Substitutions in a minibinder against a MoaD/ThiS family protein

The target is a MoaD/ThiS family protein from Chloroflexota.

Target sequence: MRGKNLNITVNLIATFKMLAGKSSLSLAMENGQSVLDAFFRVLEMVPALKPHWLGQDGQPQVFVHVFLNGNDAATLADGMQTKLHDGDCLDFIPPVAGG

Starting binder sequence: NIGPDDDLLIVTIIVPESDEDIYYILLVYRRKDGLYDLYAIEYDAKTGRADVLASTVDEEDLDRDIRILVNLLKSLAGPNYRIYRFDFGSQ

Backbone model:
């Protein structure tokens, strides 16, 4: 049980902030868990995000921008499988419709 | 959703070295009610097309929302870019 909890800060903006009713939240996660694990943990805490983050098949939608400590997760070597560490910060940014 | 009385406060411009006709722009406006409107924009100088990539209204931590949107624009610009910031102060 000791060392199982990583404290992760999650920031939400725009429509994600409005759906969550707050601009940030904290996750207690386990050592060895990934950005993708945090993605689903946020959905457990804020179910209203599910229609925006998941497709009808329950798979993550590609257009949600996820940043780990200011770096786009898509640019990291392990992508969304990147391992988290205590004190990490995740930012979730919605796309905007239109031109 | 910029109103005629909103004050432009900050403009940040990010120009990718890989395509100097593309400008990634953060606009920060101060609203009359004291809140801030932030717009992240892709501008294509060849076509004159401007697309809003993301936007938010900030009431809590302007520096945090600026950082988040600037990081988005930097990511889109790629590894090599030039960045310019213009502060217009209070009006």
């Amino acid at each position: 049980m000791r060392g199982k909890n990583l404290n992760i800060t999650v920031n939400l903006i725009a429509t994600f902030k409005m759906l969550a009713g707050k601009s940030s939240l904290s996750l207690a996660m386990e050592n060895g868990q990934s950005v993708l694990d945090a993605f689903f943990r946020v959905l457990e805490m804020v179910p209203a995000l599910k229609p925006h983050w998941l497709g009808q098949d329950g798979q993550p939608q590609v257009f949600v921008h996820v940043f780990l400590n200011g770096n786009d997760a898509a640019t990291l070597a392990d992508g969304m499988q990147t391992k988290l560490h205590d004190g990490d910060c995740l930012d979730f940014i919605p796309p905007v419709a239109g031109g | 959703n910029i109103g005629p009385d909103d004050d432009l406060l900050i403009v940040t411009i990010i120009v990718p070295e890989s395509d100097e006709d593309i400008y990634y722009i953060l606009l920060v406006y101060r609203r009359k009610d004291g809140l801030y409107d932030l717009y992240a924009i892709e501008y294509d100088a060849k076509t004159g097309r401007a697309d809003v990539l993301a936007s938010t209204v900030d009431e809590e931590d302007l520096d945090r929302d600026i950082r988040i949107l600037v990081n988005l624009l930097k990511s889109l610009a790629g590894p090599n870019y030039r960045i310019y910031r213009f502060d217009f102060g209070s009006q």

All structures and binding outcomes here are computational predictions, and none comes from an assay.

The first variant puts tryptophan in place of Leu53 and leucine in place of Ala54, on binder strand 4. Predicted binding is greatly improved. Leu53 only grazed target Val96, whereas the broad indole lies against Ala14, Pro94 and Val96 and hydrogen-bonds to the Pro95 backbone. Leu54 makes no steady target contact. Binder Asp61 and Arg64 gain polar contacts while Thr56 and Val57 lose theirs. Neither substitution can be credited alone, and both pass into the parent, the design that subsequent variants build on.

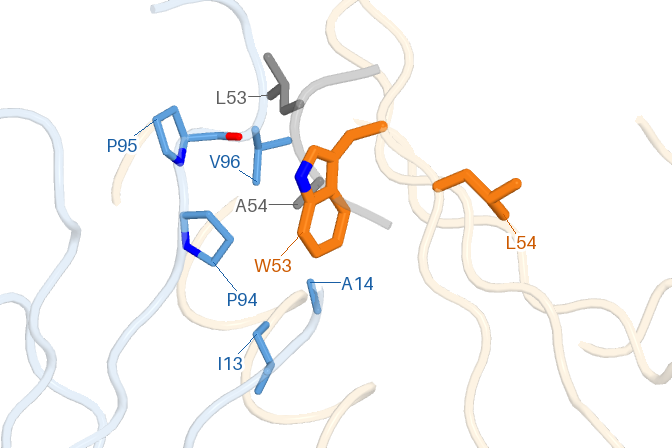
Tryptophan in place of Leu53 and leucine in place of Ala54 near target Ala14 and Pro94 to Val96, with the old binder overlaid on the new pose (old side chains gray, new orange, target blue). In every panel, a dashed line is a polar contact in that particular model; the text follows the consensus of the predictions, so the two can differ.

Glutamate in place of Val57, on strand 4, leaves predicted binding essentially unchanged. A marginal contact with target Lys17 becomes a salt bridge, perhaps only repaying the cost of taking the charges out of water. The parent stays.

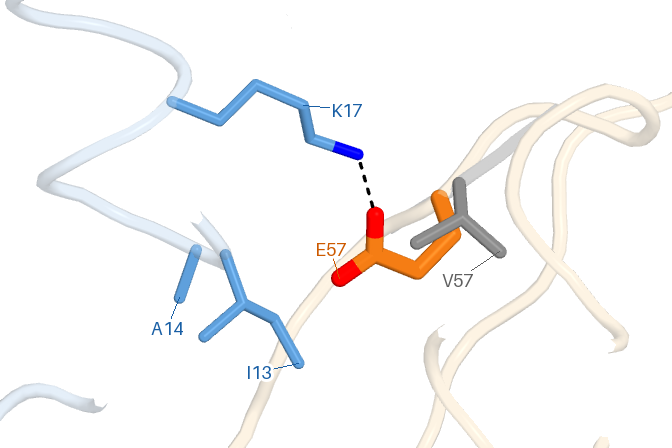
Glutamate in place of Val57, with target Ile13, Ala14 and Lys17.

Glutamine in place of Glu42 on strand 3, with isoleucine in place of Leu72 on helix 1, ranks far worse. The variant cannot be placed reliably on the target. In the parent, Glu42 just reaches target Ala97, while Leu72 nestles among His65, Phe67, Ile93 and Val96. Isoleucine branches nearer the backbone and may fit this patch poorly, though its effect is not isolated.

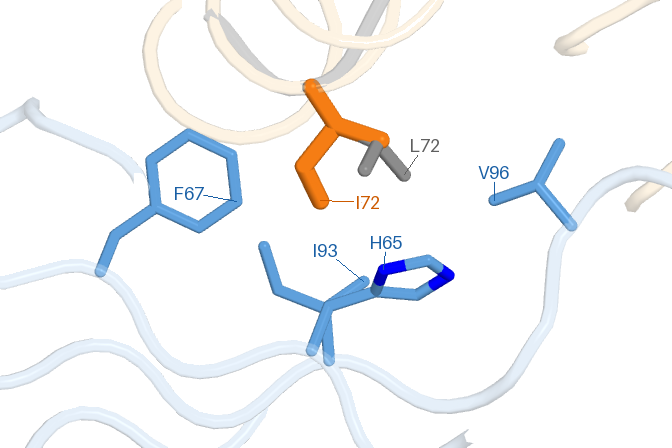
Isoleucine in place of Leu72, overlaid on the parent's pose beside target His65, Phe67, Ile93 and Val96.

Tyrosine in place of Ile68, on helix 1, is strongly disfavored by the calculation. Ile68 rests against target Asn11, Ile13, Asp91 and Ile93, and with tyrosine no dependable binding mode emerges. The ring is probably too large for the space between the helix and the target's sheet.

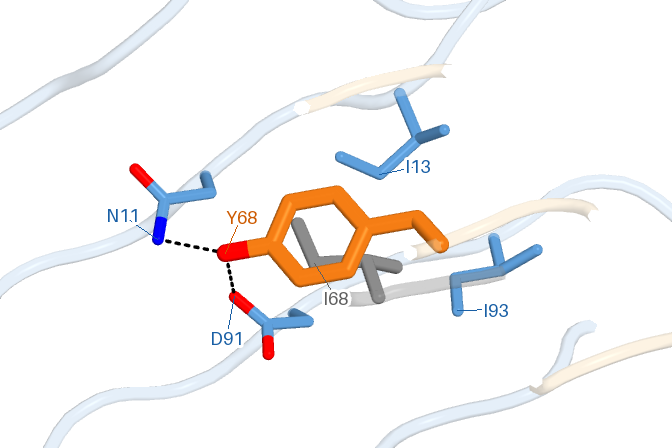
Tyrosine in place of Ile68, with target Asn11, Ile13, Asp91 and Ile93.

Isoleucine in place of Ala40 on strand 3 and glutamate in place of Asp61 on helix 1 rank about level with the parent. Ile40 meets target Val96 more fully, and Glu61 keeps the salt bridge to target Lys17 and the hydrogen bond to Ser23. The pair appears tolerated but is not adopted.

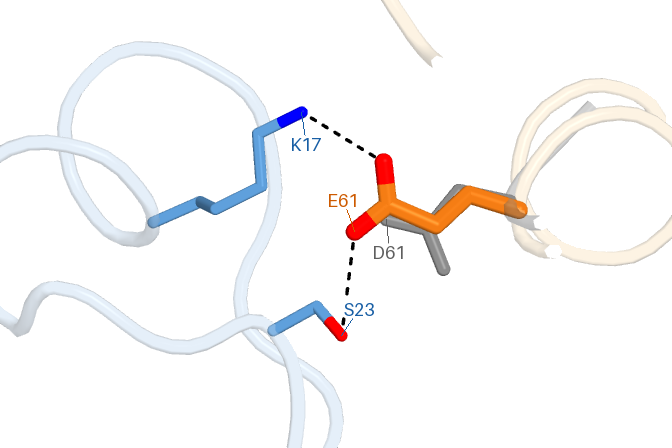
Glutamate in place of Asp61, with target Lys17 and Ser23.

Glutamate in place of Ser75, on helix 1, is expected to reduce affinity sharply. Both residues touch target Phe67, but serine hydrogen-bonds to target Asp72, whereas glutamate brings a negative charge up against it. Trading a hydrogen bond for repulsion is the likely cause.

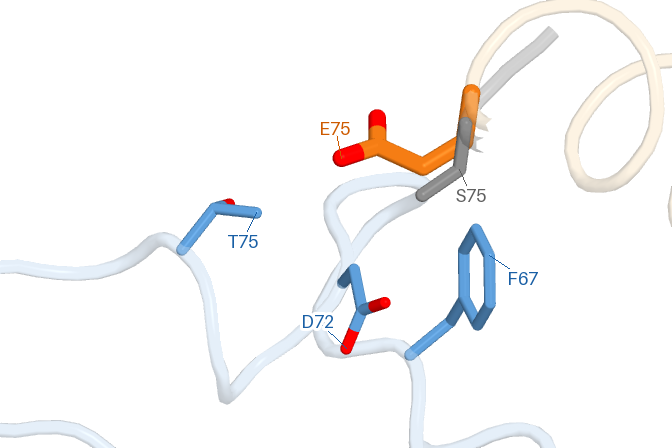
Glutamate in place of Ser75, with target Phe67, Asp72 and Thr75.

With asparagine in place of Asp61 and valine in place of Leu72, the variant underperforms badly in silico. Its position on the target is uncertain. Asparagine lacks the charge that paired with target Lys17, and valine may be too short to fill the patch around Phe67 and Ile93. Either could contribute.

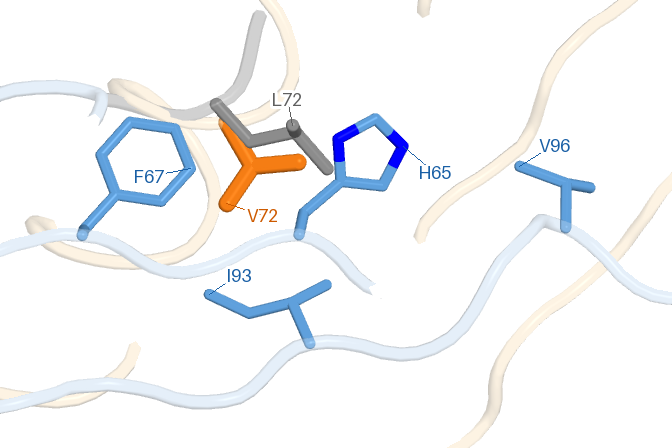
Valine in place of Leu72, with target His65, Phe67, Ile93 and Val96.

Tyrosine in place of Glu42 and asparagine in place of Leu72 greatly reduce predicted binding. No trustworthy complex is modelled. A polar amide should be a poor match for the largely nonpolar patch that leucine covered, although the tyrosine may share the blame.

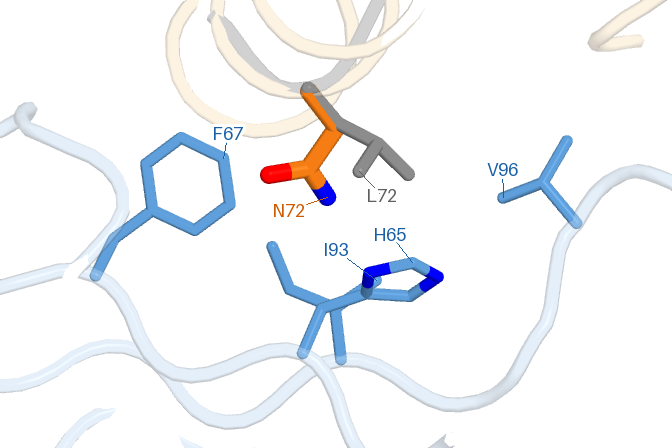
Asparagine in place of Leu72, overlaid on the parent's pose beside target His65, Phe67, Ile93 and Val96.

Proline in place of Glu42, with tyrosine in place of Arg64 on helix 1, ranks far worse. The binding mode is unresolved. Arg64 hydrogen-bonds to target Asn11 and the backbones of Leu12 and Ser23, a network that one tyrosine hydroxyl is unlikely to reproduce. Proline, lacking a backbone NH, may also disturb strand 3.

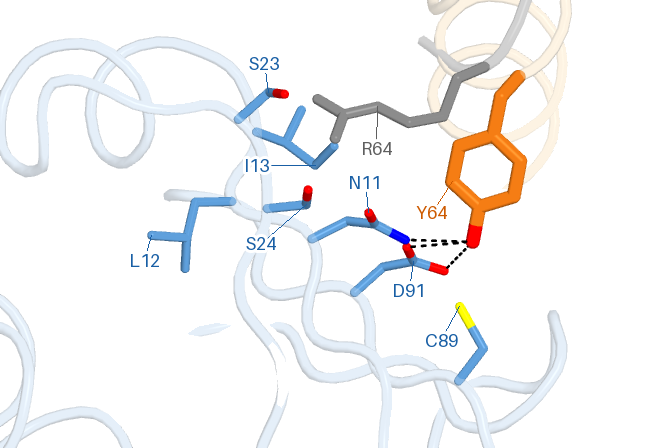
Tyrosine in place of Arg64, with target Asn11, Leu12, Ser23 and their neighbors.

Arginine in place of Glu42 is favored by the calculation. Where glutamate only brushed target Ala97, the longer side chain settles against it. Its reach may help, as may a positive charge on an acidic binder, though no salt bridge to the target appears. This variant becomes the parent.

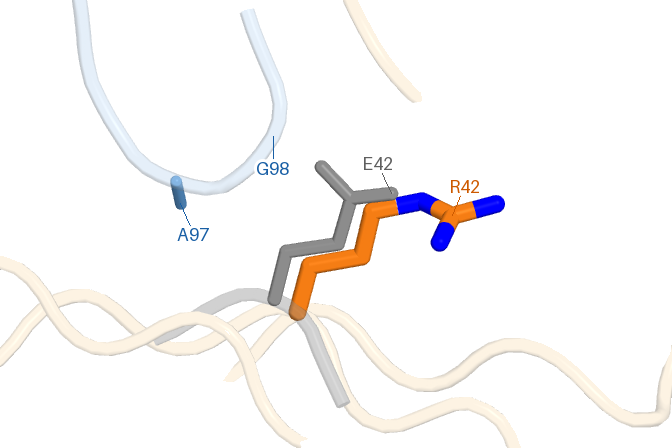
Arginine in place of Glu42, with target Ala97 and Gly98.

Glutamine in place of Ser55, on strand 4, ranks worse. Serine lightly touched target Ala14, while glutamine presses against it and hydrogen-bonds to its backbone. These added contacts do not explain the decline, and serine stays.

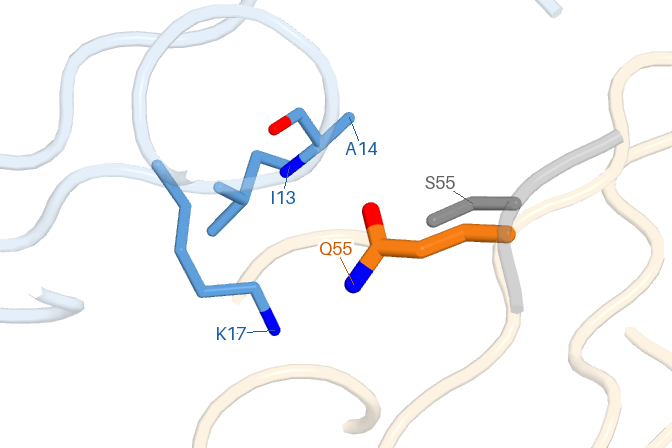
Glutamine in place of Ser55, with target Ile13, Ala14 and Lys17.

Leucine in place of Trp53, with phenylalanine in place of Leu76 on helix 1, outperforms the parent in silico. Leu53 covers target Ala14, Pro94 and Val96 without the indole's hydrogen bond. Leu76 scarcely reached the target, but the larger Phe76 lies against His65 and Val96. Binder Asp51 also engages the target's tail from Val96 to Gly98, while Asp61 loses its salt bridge and Leu72 its contact with Val96. A better hold on the tail may explain the gain, and both substitutions enter the parent.

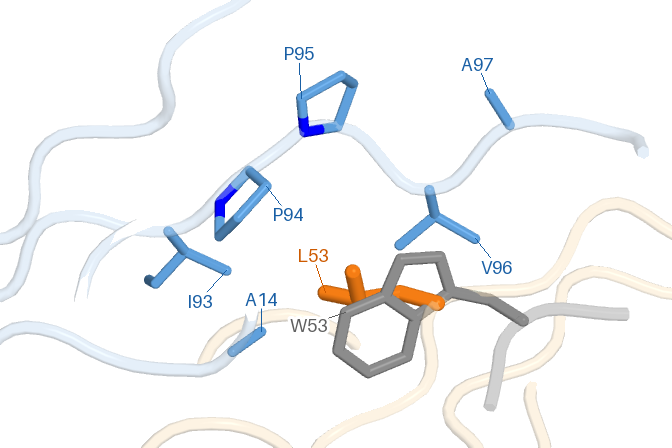
Leucine in place of Trp53, with target Ala14 and Ile93 to Ala97.

Asparagine in place of both Asp51 on strand 4 and Asp65 on helix 1 is strongly disfavored. The calculation finds no convincing placement. In the parent, Asp51 hydrogen-bonds to the backbone of target Gly98, and Asp65 adjoins target Ile13. Since size hardly changes, charge or hydrogen bonding at one or both sites probably matters.

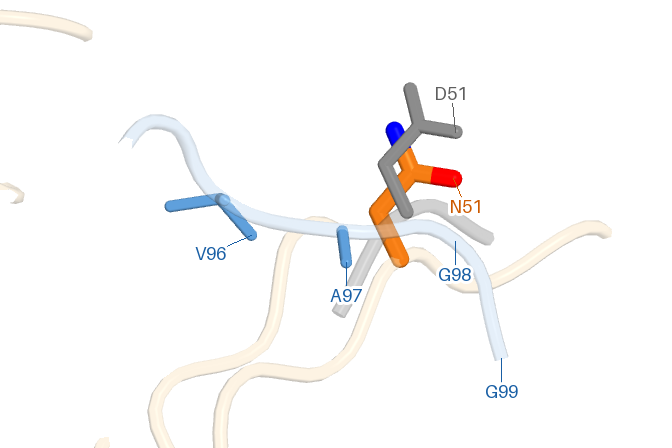
Asparagine in place of Asp51, with target Val96 to Gly99.

Lysine in place of Asn71 and tyrosine in place of Leu72, both on helix 1, are expected to reduce affinity greatly. Lys71 sits more closely against target Gly70, and Tyr72 keeps leucine's partners while adding hydrogen bonds to the backbones of target Pro94 and Val96. However, binder Ser75 loses its bond to target Asp72, and Phe76 leaves target Val96. The bulky tyrosine may displace its neighbors, though it is not tested alone.

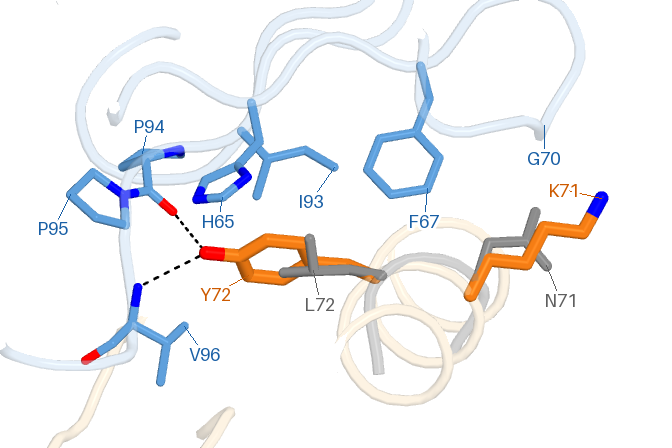
Lysine in place of Asn71 and tyrosine in place of Leu72, with target His65, Phe67, Gly70 and Ile93 to Val96.

Alanine in place of Leu54 and leucine in place of Phe76 rank far worse. Leu76 has no steady target contact, and binder Asp51 lets go of the tail. Binder Thr56 and Val57 regain their starting contacts with target Ala14 and Lys17. This suggests that position 54, despite little contact of its own, influences how strand 4 lies on the target.

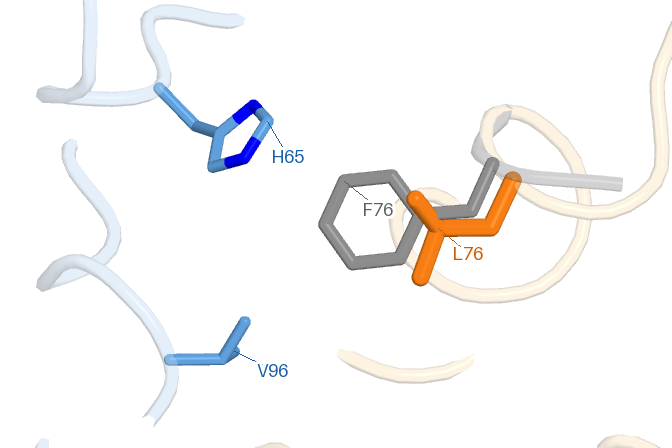
Leucine in place of Phe76, with target His65 and Val96.

With isoleucine in place of Leu54, predicted binding is about unchanged. Both residues only skim target Ala14, so either large aliphatic side chain seems to serve. The parent keeps leucine.

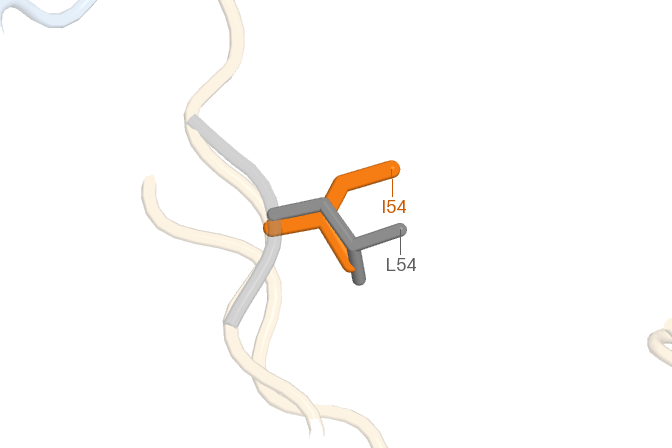
Isoleucine in place of Leu54, with no target residue near enough to draw.

Glutamine in place of Arg42 and glutamate in place of Asp51 perform on a par with the parent in silico. Glu51 preserves the contacts with target Val96 and Ala97 and the hydrogen bond to Gly98. Either residue at 42 now only grazes target Val96, so arginine may matter less in this setting. Neither substitution is kept.

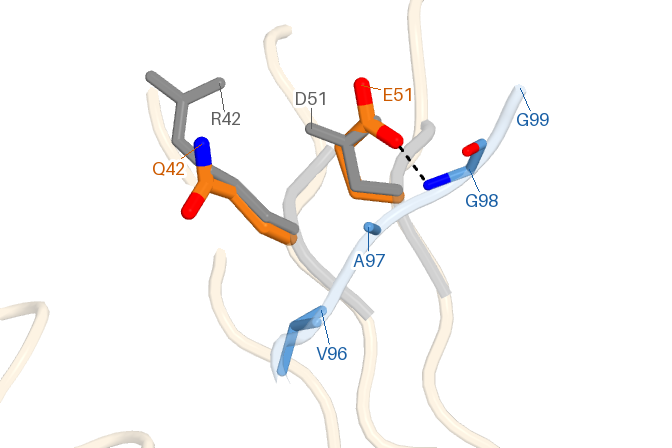
Glutamate in place of Asp51 and glutamine in place of Arg42, with target Val96 to Gly99.

Arginine in place of Asp51 and leucine in place of Phe76 rank about the same as the parent, which stays. Arg51 still lies along target Val96 and Ala97, the backbone hydrogen bond of binder Val52 shifts from Ala97 to Gly98, and Leu76 makes only faint contact. Leucine is tolerated at 76 here, which points to Ala54 in the earlier large loss, unless Arg51 is compensating.

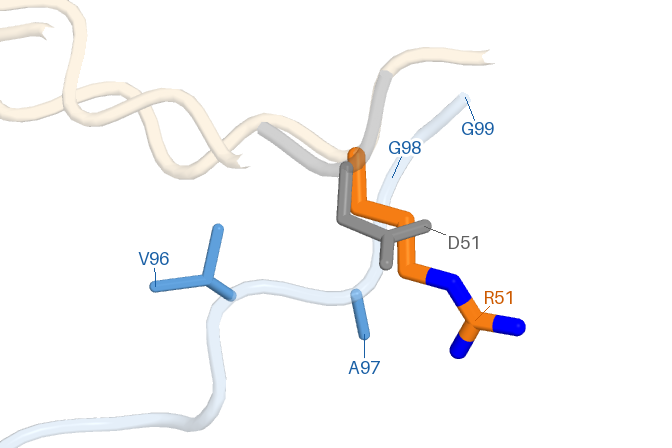
Arginine in place of Asp51, with target Val96 to Gly99.

The best design overall carries arginine in place of Glu42, leucine in place of Ala54 and phenylalanine in place of Leu76. It ranks far better than the start, and its interface is predicted with confidence.

Final binder sequence: NIGPDDDLLIVTIIVPESDEDIYYILLVYRRKDGLYDLYAIRYDAKTGRADVLLSTVDEEDLDRDIRILVNLLKSFAGPNYRIYRFDFGSQ

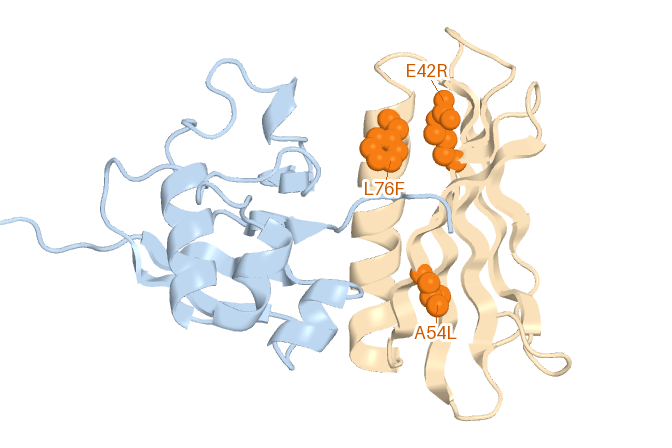
The final complex, with the target pale blue, the binder pale orange and side chains that differ from the start as orange spheres.

The predictions favor a binder that sets a helix against the target's sheet and a strand along its tail. On the helix, they favor aliphatic Ile68 and Leu72 against target Ile13, Phe67 and Ile93, flanked by hydrogen-bond donors: Arg64 toward target Asn11, Leu12 and Ser23, and a small Ser75 toward target Asp72. Phe76 extends the nonpolar contact to target His65 and Val96, though it may be dispensable.

On the strand, they favor a hydrophobic residue at 53, backbone pairing between Val52 and the tail, serine over glutamine at 55, and probably a large aliphatic residue at 54. Position 51 accepts either charge in the combinations tried, and arginine at nearby 42 is preferred to glutamate.

The calculations argue against tyrosine at 68, an acid at 75, and neutralizing Asp51 and Asp65 together. Every replacement of Leu72 or Arg64 also ranks far worse, although each comes with a second substitution. An added salt bridge or hydrogen bond does not by itself ensure better predicted binding.